Side-chain changes in a minibinder for a NifU-like protein

The target is a NifU-like protein from the Terrabacteria group, possibly a single domain of it: MSYGNIENLYRQVIMDHYKTPRNKGLKNDDENYINVHIKNPTCGDDITIQVKIKDNIIEDVKHDGTGCSISMSAASVMTETIKGKKTDEALKIMTNYVNMVKGDDFDEELEMGDAMVYQGVSQFPARFKCATIAWKALNKAIEKSKE

The starting binder is a miniprotein of 92 residues: GPSNLSPKQFELLFLVDGHPYIYRKNEEARFAFMDRMEAVLEANPGKSMEELFELLKPLAREFLREQGVSDEEIEEVLQAMREEVDEVMRRQ

Predicted complex (target, then binder):
């Protein structure tokens, strides 16, 4: 896999998820969803994640909010990546993703789907929080589910 | 093809879009602005990050002015973006 091919896919995938977000729109008045709201006061990213977990399976995940193309597309990608997964598996994916974005060692064999397009974020740390805010919200939602 | 932007050009595109004064604006106008930035970047292969930013700066200024941002705030936004460009270049 050459750098040129990966780089071409980054833009298309990011813009596709940004312009046509998956799983966007919150469920109103459903007690089965865990709600997490995170706002980054420095950059102004503002996201809400809703997660429905049953028997340690993430049955559904929704998002809504405002932010840059990286944060909004990453939220869409996150929901698509972890929907239907066990919570433990989703946390493994989250940890691997965060390592990748930070430029730390990560498992290139772990299937993360479109989340792989964010590997280039390691070259501009100012966008790290944008790329990870939705995953941070997911982690909080999973923690809440264990209470 | 789908995109002719280099990694440096992609990084700059997202650096500009990452500022709240850009991404909080009307989505239709913002998408059009992003398309204009991409066209300028594609027309200028081989330029440094600094040179590419100087090419995008007039487009960002025009966009922000059209969105009702004051000239003083526009220059503050552009300076903040330049500081991020400088930070990126120092890490290279």
């Amino acid at each position: 896999m050459s750098y040129g091919n990966i780089e071409n896919l980054y833009r298309q995938v990011i813009m596709d998820h940004y312009k046509t977000p998956r799983n966007k729109g919150l469920k109103n008045d459903d007690e089965n969803y865990i709600n997490v709201h995170i706002k980054n006061p420095t950059c102004g990213d503002d996201i809400t994640i809703q997660v429905k977990i049953k028997d340690n399976i993430i049955e559904d995940v929704k998002h809504d909010g405002t932010g840059c193309s990286i944060s909004m597309s990453a939220a869409s990608v996150m929901t698509e990546t972890i929907k239907g997964k066990k919570t433990d598996e989703a946390l493994k994916i989250m940890t691997n993703y965060v390592n990748m974005v930070k430029g730390d060692d990560f498992d290139e064999e772990l299937e993360m789907g479109d989340a792989m397009v964010y590997q280039g974020v390691s070259q501009f740390p100012a966008r790290f929080k944008c790329a990870t805010i939705a995953w941070k919200a997911l982690n909080k939602a999973i923690e809440k589910s264990k209470e | 093809g789908p995109s002719n932007l280099s990694p440096k050009q992609f990084e700059l595109l997202f650096l500009v879009d990452g500022h709240p004064y850009i991404y909080r604006k009307n989505e239709e106008a913002r998408f059009a602005f992003m398309d204009r930035m991409e066209a300028v970047l594609e027309a200028n292969p081989g330029k440094s990050m600094e040179e590419l930013f100087e090419l995008l700066k007039p487009l960002a200024r025009e966009f922000l002015r059209e969105q009702g941002v004051s000239d003083e705030e526009i220059e503050e936004v552009l300076q903040a973006m330049r500081e991020e460009v400088d930070e990126v270049m120092r890490r290279q």

Let's begin with the site on the target. Its helices present nonpolar and aromatic side chains, Ile6, Tyr10, Ile14, Met15, Tyr18 and Ile70, among the charged Glu7, Arg11, Lys19 and Arg127 and the polar Ser69 and Gln123. Loops supply Cys43, Gly67, Cys68 and Phe124, and a strand adds Gly44 and Asp45.

All the structures and binding effects we will see are computed, and would need confirming by experiment. Each variant is built on the best design so far, the incumbent, and compared with it. Changes are always in the binder. Our first incumbent is the starting design, which has no reliable placement on the target.

Variant 1. We begin with Arg30Tyr, which trades a long cation for an aromatic ring in the binder's third helix. With the starting design unplaced, we cannot say what the arginine touches. Predicted binding is reduced. The variant has no reliable placement either, so there are no contacts to explain the result, and we keep the starting design.

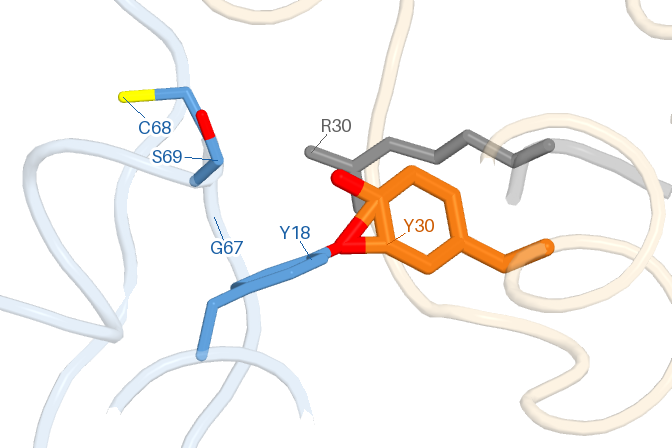
Arg30Tyr near the target's Tyr18, Gly67, Cys68 and Ser69, with the old side chain in gray, the new one in orange and target residues in blue. In every panel, a dashed line is a polar contact in that particular model; the description keeps to bonds found in a majority of the models.

Variant 2. Leu15Val + Arg30Leu shortens a side chain in the first helix and makes position 30 aliphatic. Again, neither old residue has known partners. This variant is predicted to bind more weakly, and its position on the target remains uncertain. Both replacements of Arg30 remove a charge, which may matter, but here the valine could also be responsible.

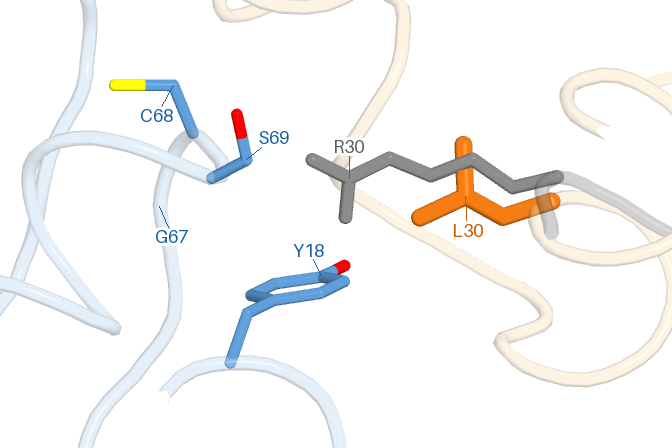
Arg30Leu with the target's Tyr18, Gly67, Cys68 and Ser69.

Variant 3. Tyr21His + Glu38Met alters the second and third helices, at two more positions with no assignable contacts. Predicted binding is improved, and we now have a complex we can read. Met38 rests against the target's Tyr10, while His21 makes no consistent contact. A flexible, nonpolar methionine plausibly suits an aromatic surface better than a carboxylate, which is costly to strip of water. The histidine may still help indirectly, so the credit stays with the pair. This is our new incumbent.

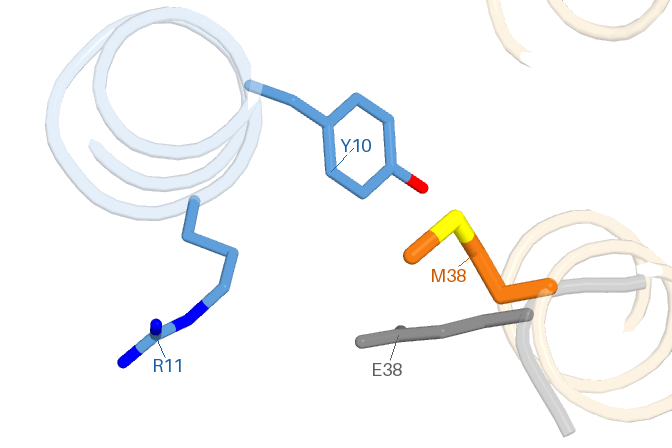
Glu38Met beside the target's Tyr10 and Arg11.

Variant 4. Now take Phe14Arg + Tyr23Val. In the first helix, Phe14 lies against the target's Tyr10, Ile14, Ile70 and Phe124, and its backbone hydrogen-bonds to the target's Arg127. In the second, Tyr23 hydrogen-bonds to the target backbone at Cys43 and Gly44 and covers Thr66, Gly67 and Cys68. The pair is predicted to destabilize the complex. The binder no longer settles in a dependable position. Arginine would bring charge into a nonpolar patch, and valine has neither the reach nor the hydroxyl of tyrosine, so either could account for the loss.

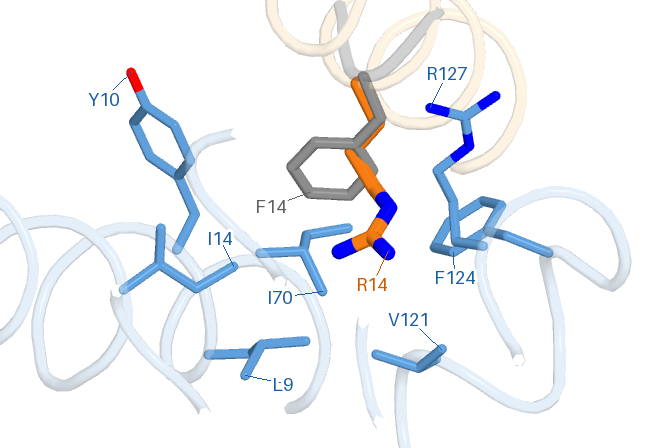
Phe14Arg, overlaid on the incumbent's pose, among the target's Tyr10, Ile14, Ile70, Phe124 and Arg127.

Variant 5. Tyr23Thr + Phe31Gln replaces that same tyrosine, with its bonds to the target backbone, and a third-helix ring that leans on the target's Tyr18 and Lys19. Predicted binding is reduced, with no trustworthy arrangement of the two chains. Threonine keeps a hydroxyl but probably holds it too close to the binder's backbone to span the gap. Glutamine, meanwhile, gives up an aromatic face. We cannot separate the two effects.

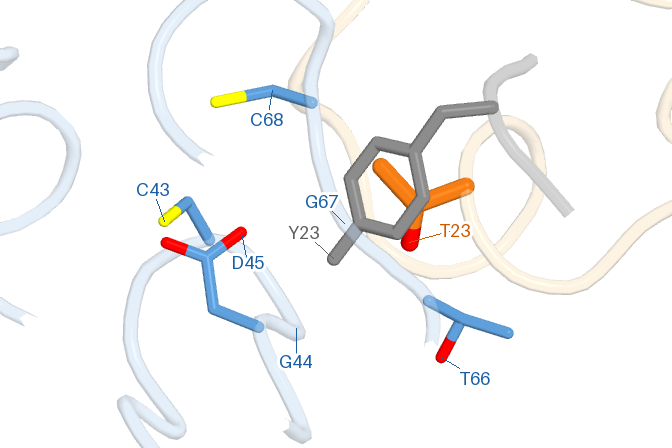
Tyr23Thr by the target's Cys43, Gly44, Asp45, Thr66, Gly67 and Cys68.

Variant 6. Next comes Asn4Gln + Asp17Leu. Asn4, in the binder's opening loop, only grazes the target's Glu7. Asp17, in the first helix, sits against the target's Ser69 and hydrogen-bonds to both its side chain and its backbone. The variant is predicted to bind much more weakly, and the placement becomes uncertain. Leucine is close to aspartate in size, but its side chain cannot hydrogen-bond. That seems a likelier cause than the modest lengthening at position 4.

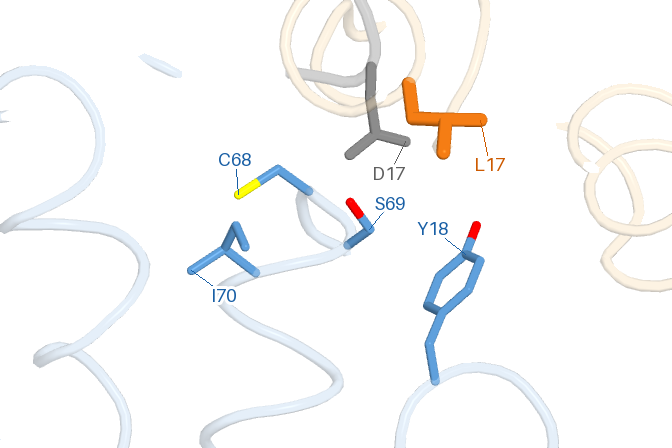
Asp17Leu facing the target's Tyr18, Cys68, Ser69 and Ile70.

Variant 7. Leu5Trp + Asp17Tyr installs two large rings. Leu5 has no regular partner on the target, while Asp17 holds the target's Ser69. Here predicted binding is sharply reduced, and no clear complex emerges. Tyrosine can hydrogen-bond, but its hydroxyl lies far beyond where the carboxylate sat. Two variants with different accompanying changes now suggest that the contact with the serine needs a short polar group.

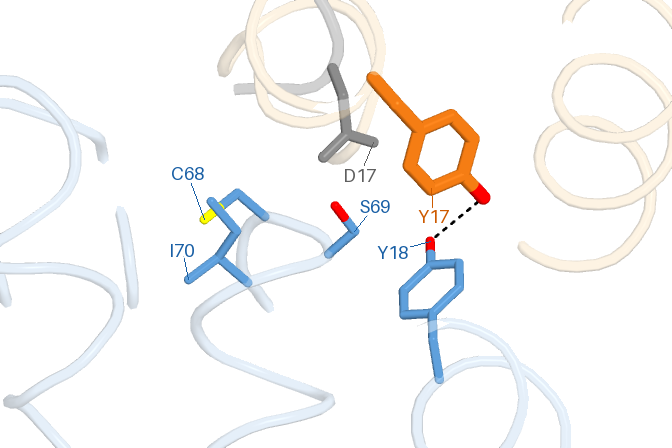
Asp17Tyr with the target's Tyr18, Cys68, Ser69 and Ile70.

Variant 8. Ser3Asn + Ser6Lys stays within the opening loop. Ser3 brushes the target's Glu7 and Arg11, and Ser6 has no persistent contact. The changes are predicted to destabilize the complex, and the binder's position is no longer well defined. Such sparse contacts do not explain the loss, so the incumbent keeps both serines for reasons we cannot see.

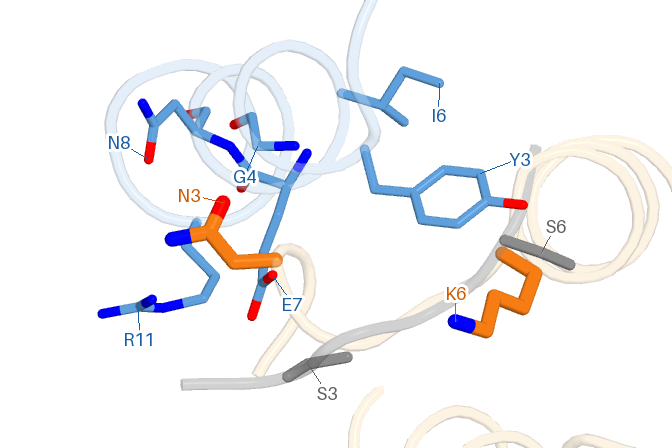
Ser3Asn + Ser6Lys, superposed on the incumbent's pose, near the target's Tyr3, Glu7, Asn8 and Arg11.

Variant 9. Consider Pro7Arg + Leu13Ile, both in the first helix. Pro7 touches the target's Tyr3, and Leu13 meets the target's Tyr10. This variant is predicted to bind more weakly and cannot be placed with confidence. Arginine replaces a rigid ring with a flexible cation, while isoleucine branches next to the backbone and is less comfortable in a helix than leucine. Either might disturb how the helix meets these tyrosines.

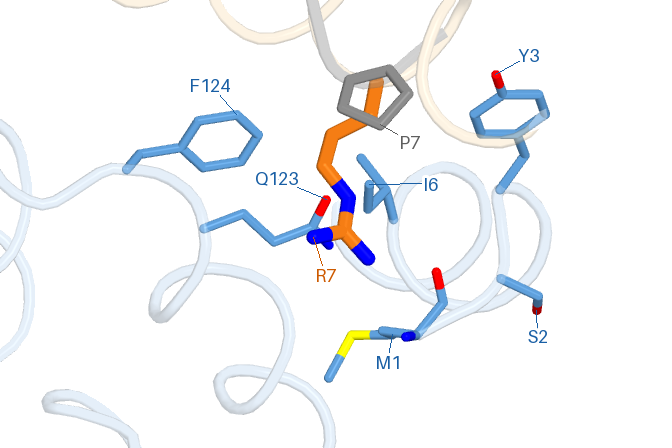
Pro7Arg, laid over the incumbent's pose, near the target's Tyr3, Ile6, Gln123 and Phe124.

Variant 10. Phe10Val + Phe31Ala trims two aromatic side chains. Phe10, in the first helix, nestles among the target's Ile6, Glu7, Tyr10 and Phe124, and Phe31 covers the target's Tyr18 and Lys19. Predicted binding is reduced, and the binder loses its defined seat. The smaller residues presumably leave nonpolar surface uncovered on both helices, though we cannot tell which ring matters more.

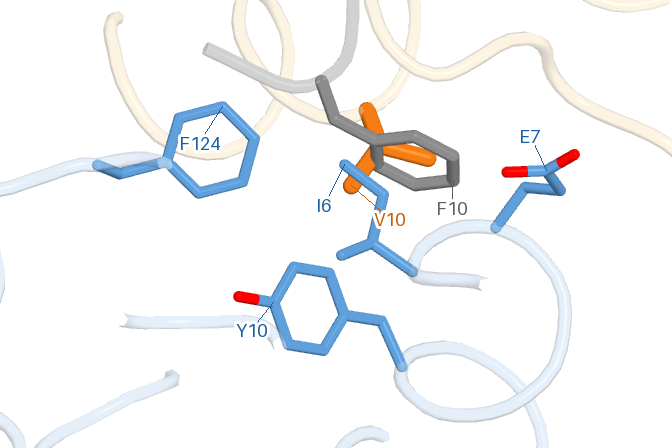
Phe10Val among the target's Ile6, Glu7, Tyr10 and Phe124.

Variant 11. Asn4Lys + Phe31Asp puts a positive charge where the binder skims the target's Glu7, and a negative one where it lies on the target's Tyr18 and Lys19. The combination is predicted to destabilize the complex, leaving no dependable contacts to inspect. Each new charge has a potential partner of opposite sign, but that is evidently not enough. A likely reason is that an exposed ion pair cannot make up for the lost ring.

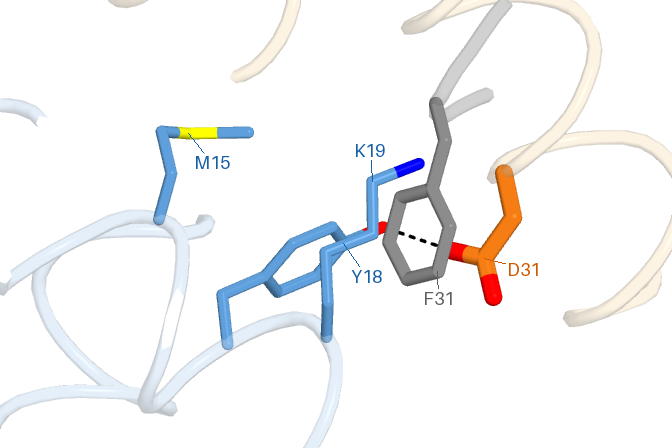
Phe31Asp next to the target's Met15, Tyr18 and Lys19.

Variant 12. With Leu5Met + Gly18Ile, we change a loop residue that has no stable contact and a first-helix glycine that lightly touches the target's Cys43, Cys68 and Arg127. Predicted binding is greatly reduced, and the docking becomes unreliable. Glycine lets a helix approach its partner closely. A bulky, branched isoleucine may push the surfaces apart right beside the binder's Asp17, although the methionine is not tested alone.

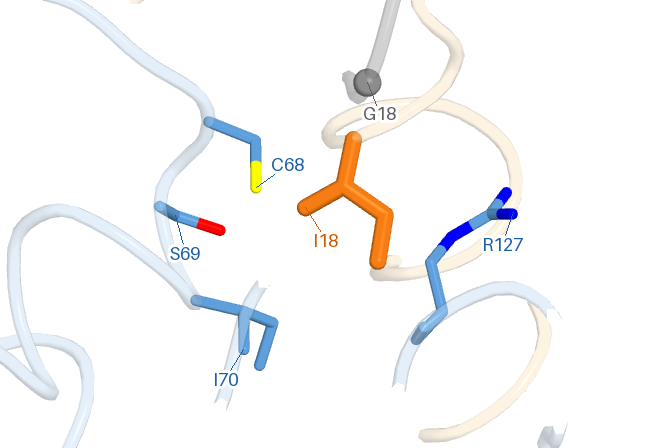
Gly18Ile against the target's Cys68, Ser69, Ile70 and Arg127.

Variant 13. Phe31Tyr is a single change, adding a hydroxyl to the ring that rests on the target's Tyr18 and Lys19. Predicted binding is essentially unchanged. Tyr31 keeps both contacts and hydrogen-bonds to the backbone of the target's Tyr18, while the binder's Arg30 gains a hydrogen bond to the backbone of the target's Gly67. These bonds may simply replace bonds to water. Set beside glutamine, alanine and aspartate, tyrosine suggests that the ring is what counts here. The incumbent retains Phe31.

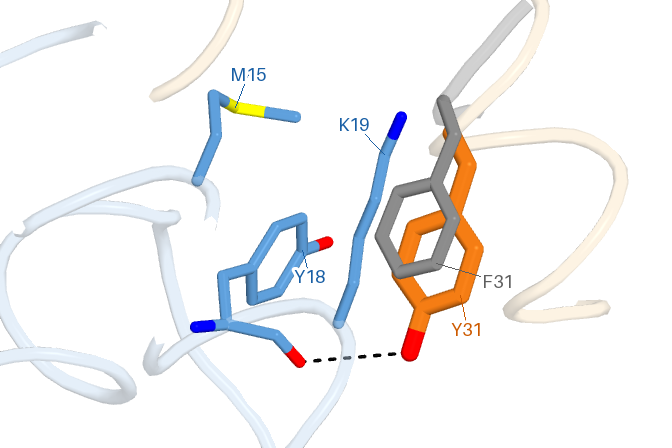
Phe31Tyr alongside the target's Met15, Tyr18 and Lys19.

Variant 14. Ser6Gly + Asp17Asn removes a loop side chain with no lasting contact and converts the carboxylate bonded to the target's Ser69 into an amide. The variant is predicted to bind far more weakly, without a settled position. Asparagine keeps the size of aspartate but loses the charge and turns one acceptor into a donor. Glycine could contribute by loosening the loop. Still, three different replacements of Asp17 accompany large losses, which points to the carboxylate itself.

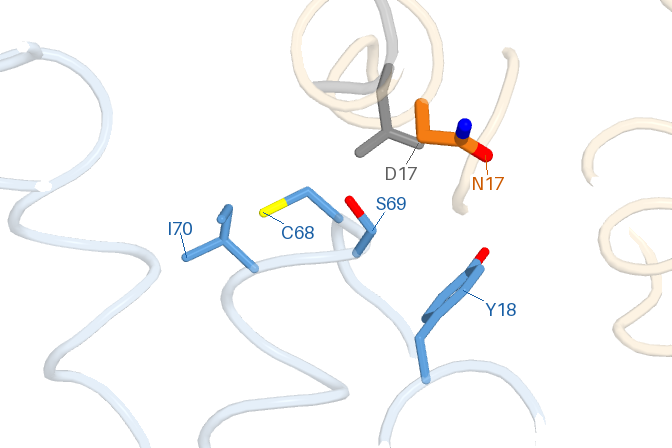
Asp17Asn opposite the target's Tyr18, Cys68, Ser69 and Ile70.

Variant 15. Ser3Thr + Met38Glu adds a methyl group at the slight contact with the target's Glu7 and Arg11, and restores glutamate where methionine lies on the target's Tyr10. Predicted binding is reduced, and the placement is uncertain again even though His21 is still present. That fits a preference for nonpolar contact at position 38. But both variants that replace Ser3 lose ground, so the methionine's role is not isolated.

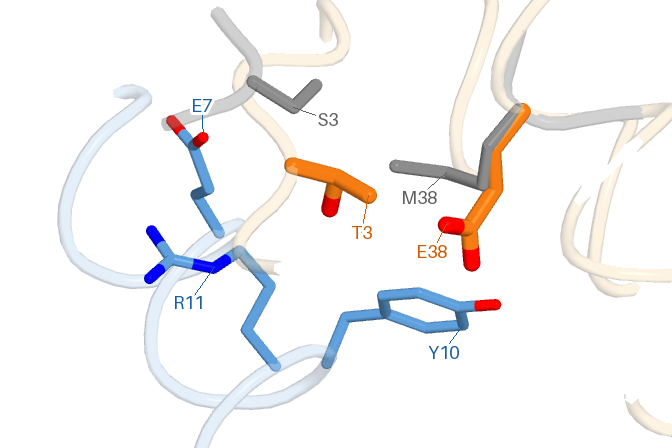
Ser3Thr + Met38Glu, overlaid on the incumbent's pose, with the target's Glu7, Tyr10 and Arg11.

Variant 16. Ser6Gln + Gly18Ala lengthens the loop serine, which has no consistent partner, and adds a methyl where the binder just meets the target's Cys43, Cys68 and Arg127. This variant is predicted to bind much more tightly and becomes the incumbent. Gln6 still makes no regular contact, and Ala18 has the same light contacts as glycine, but the binder's Asp17 now also presses against the target's Cys68. So small a difference hardly explains so large a gain. Alanine may steady the helix while fitting a space too tight for isoleucine, though we cannot exclude a contribution from glutamine.

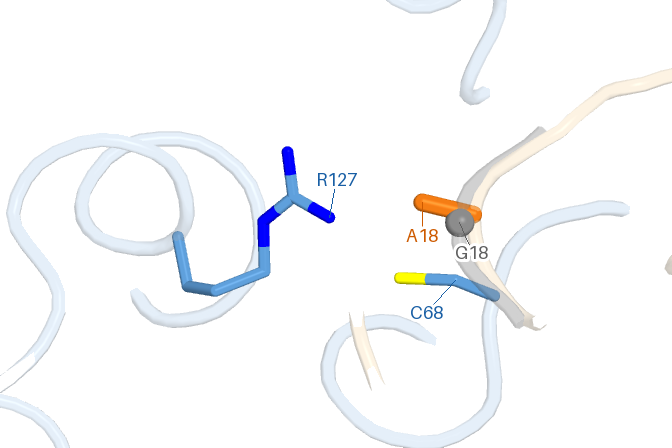
Gly18Ala near the target's Cys68 and Arg127.

Variant 17. Leu13Phe enlarges a first-helix side chain that touches the target's Tyr10. The change is predicted to stabilize the complex, and we carry it forward. Phe13 has the same partner, and its ring may cover the tyrosine better than leucine or isoleucine can. Some contacts disappear: the binder's Phe14 leaves the target's Tyr10, its Arg30 stops packing against the target's Tyr18, and its Glu27 loses a salt bridge to the target's Lys24. Since this change stands alone, the net gain belongs to it.

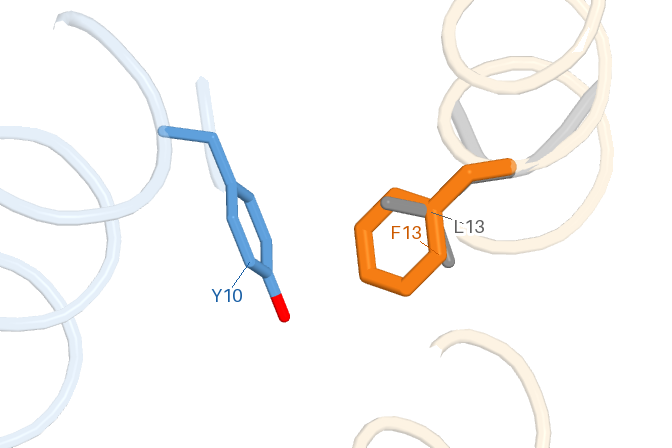
Leu13Phe beside the target's Tyr10.

The best design overall is therefore variant 17, which carries Ser6Gln + Leu13Phe + Gly18Ala + Tyr21His + Glu38Met. It is predicted to bind much more tightly than the starting design, with a confidently modelled interface.

Its sequence is: GPSNLQPKQFELFFLVDAHPHIYRKNEEARFAFMDRMMAVLEANPGKSMEELFELLKPLAREFLREQGVSDEEIEEVLQAMREEVDEVMRRQ

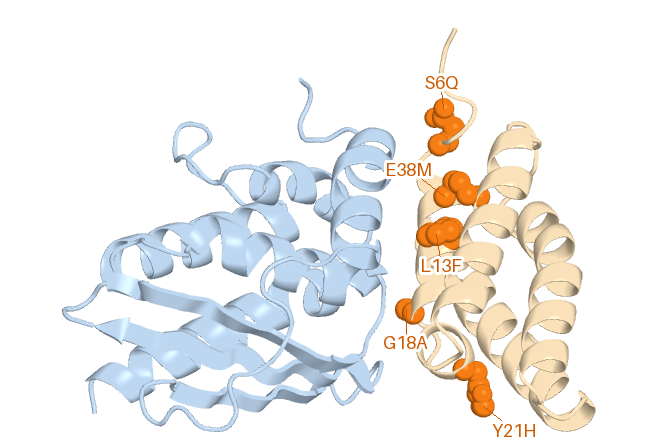
The final complex, with the target in pale blue, the binder in pale orange and side chains that differ from the start as orange spheres.

So what does this target want? The predictions favor broad nonpolar coverage of its helices. The binder's Phe10, Phe13 and Met38 gather around the target's Tyr10, and its Phe14 lies against the target's Ile6, Ile14, Ile70, Phe124 and Arg127. Binder position 31 suits phenylalanine or tyrosine over the target's Tyr18 and Lys19, with the binder's Met34 nearby on the target's Met15 and Tyr18.

They also favor precisely placed polar groups: aspartate at binder position 17 for the target's Ser69, and tyrosine at 23 to reach the target backbone at Cys43 and Gly44. Next to the aspartate, position 18 appears to need a small residue, with alanine in the best design. Around the edge, the binder's Ser3 and Arg30 hydrogen-bond to the target's Glu7 and Tyr18, respectively. Its Asp35 and Glu42 form salt bridges with the target's Lys19 and Arg11, though these go untested, and Glu42 also sits near the like charge of the target's Glu7.

Finally, the predictions argue against replacing Asp17, even with asparagine, crowding position 18, trading the interface rings for small or charged side chains, or putting glutamate at 38. Most of that evidence comes from paired changes, so it speaks more firmly for the overall pattern than for any one residue.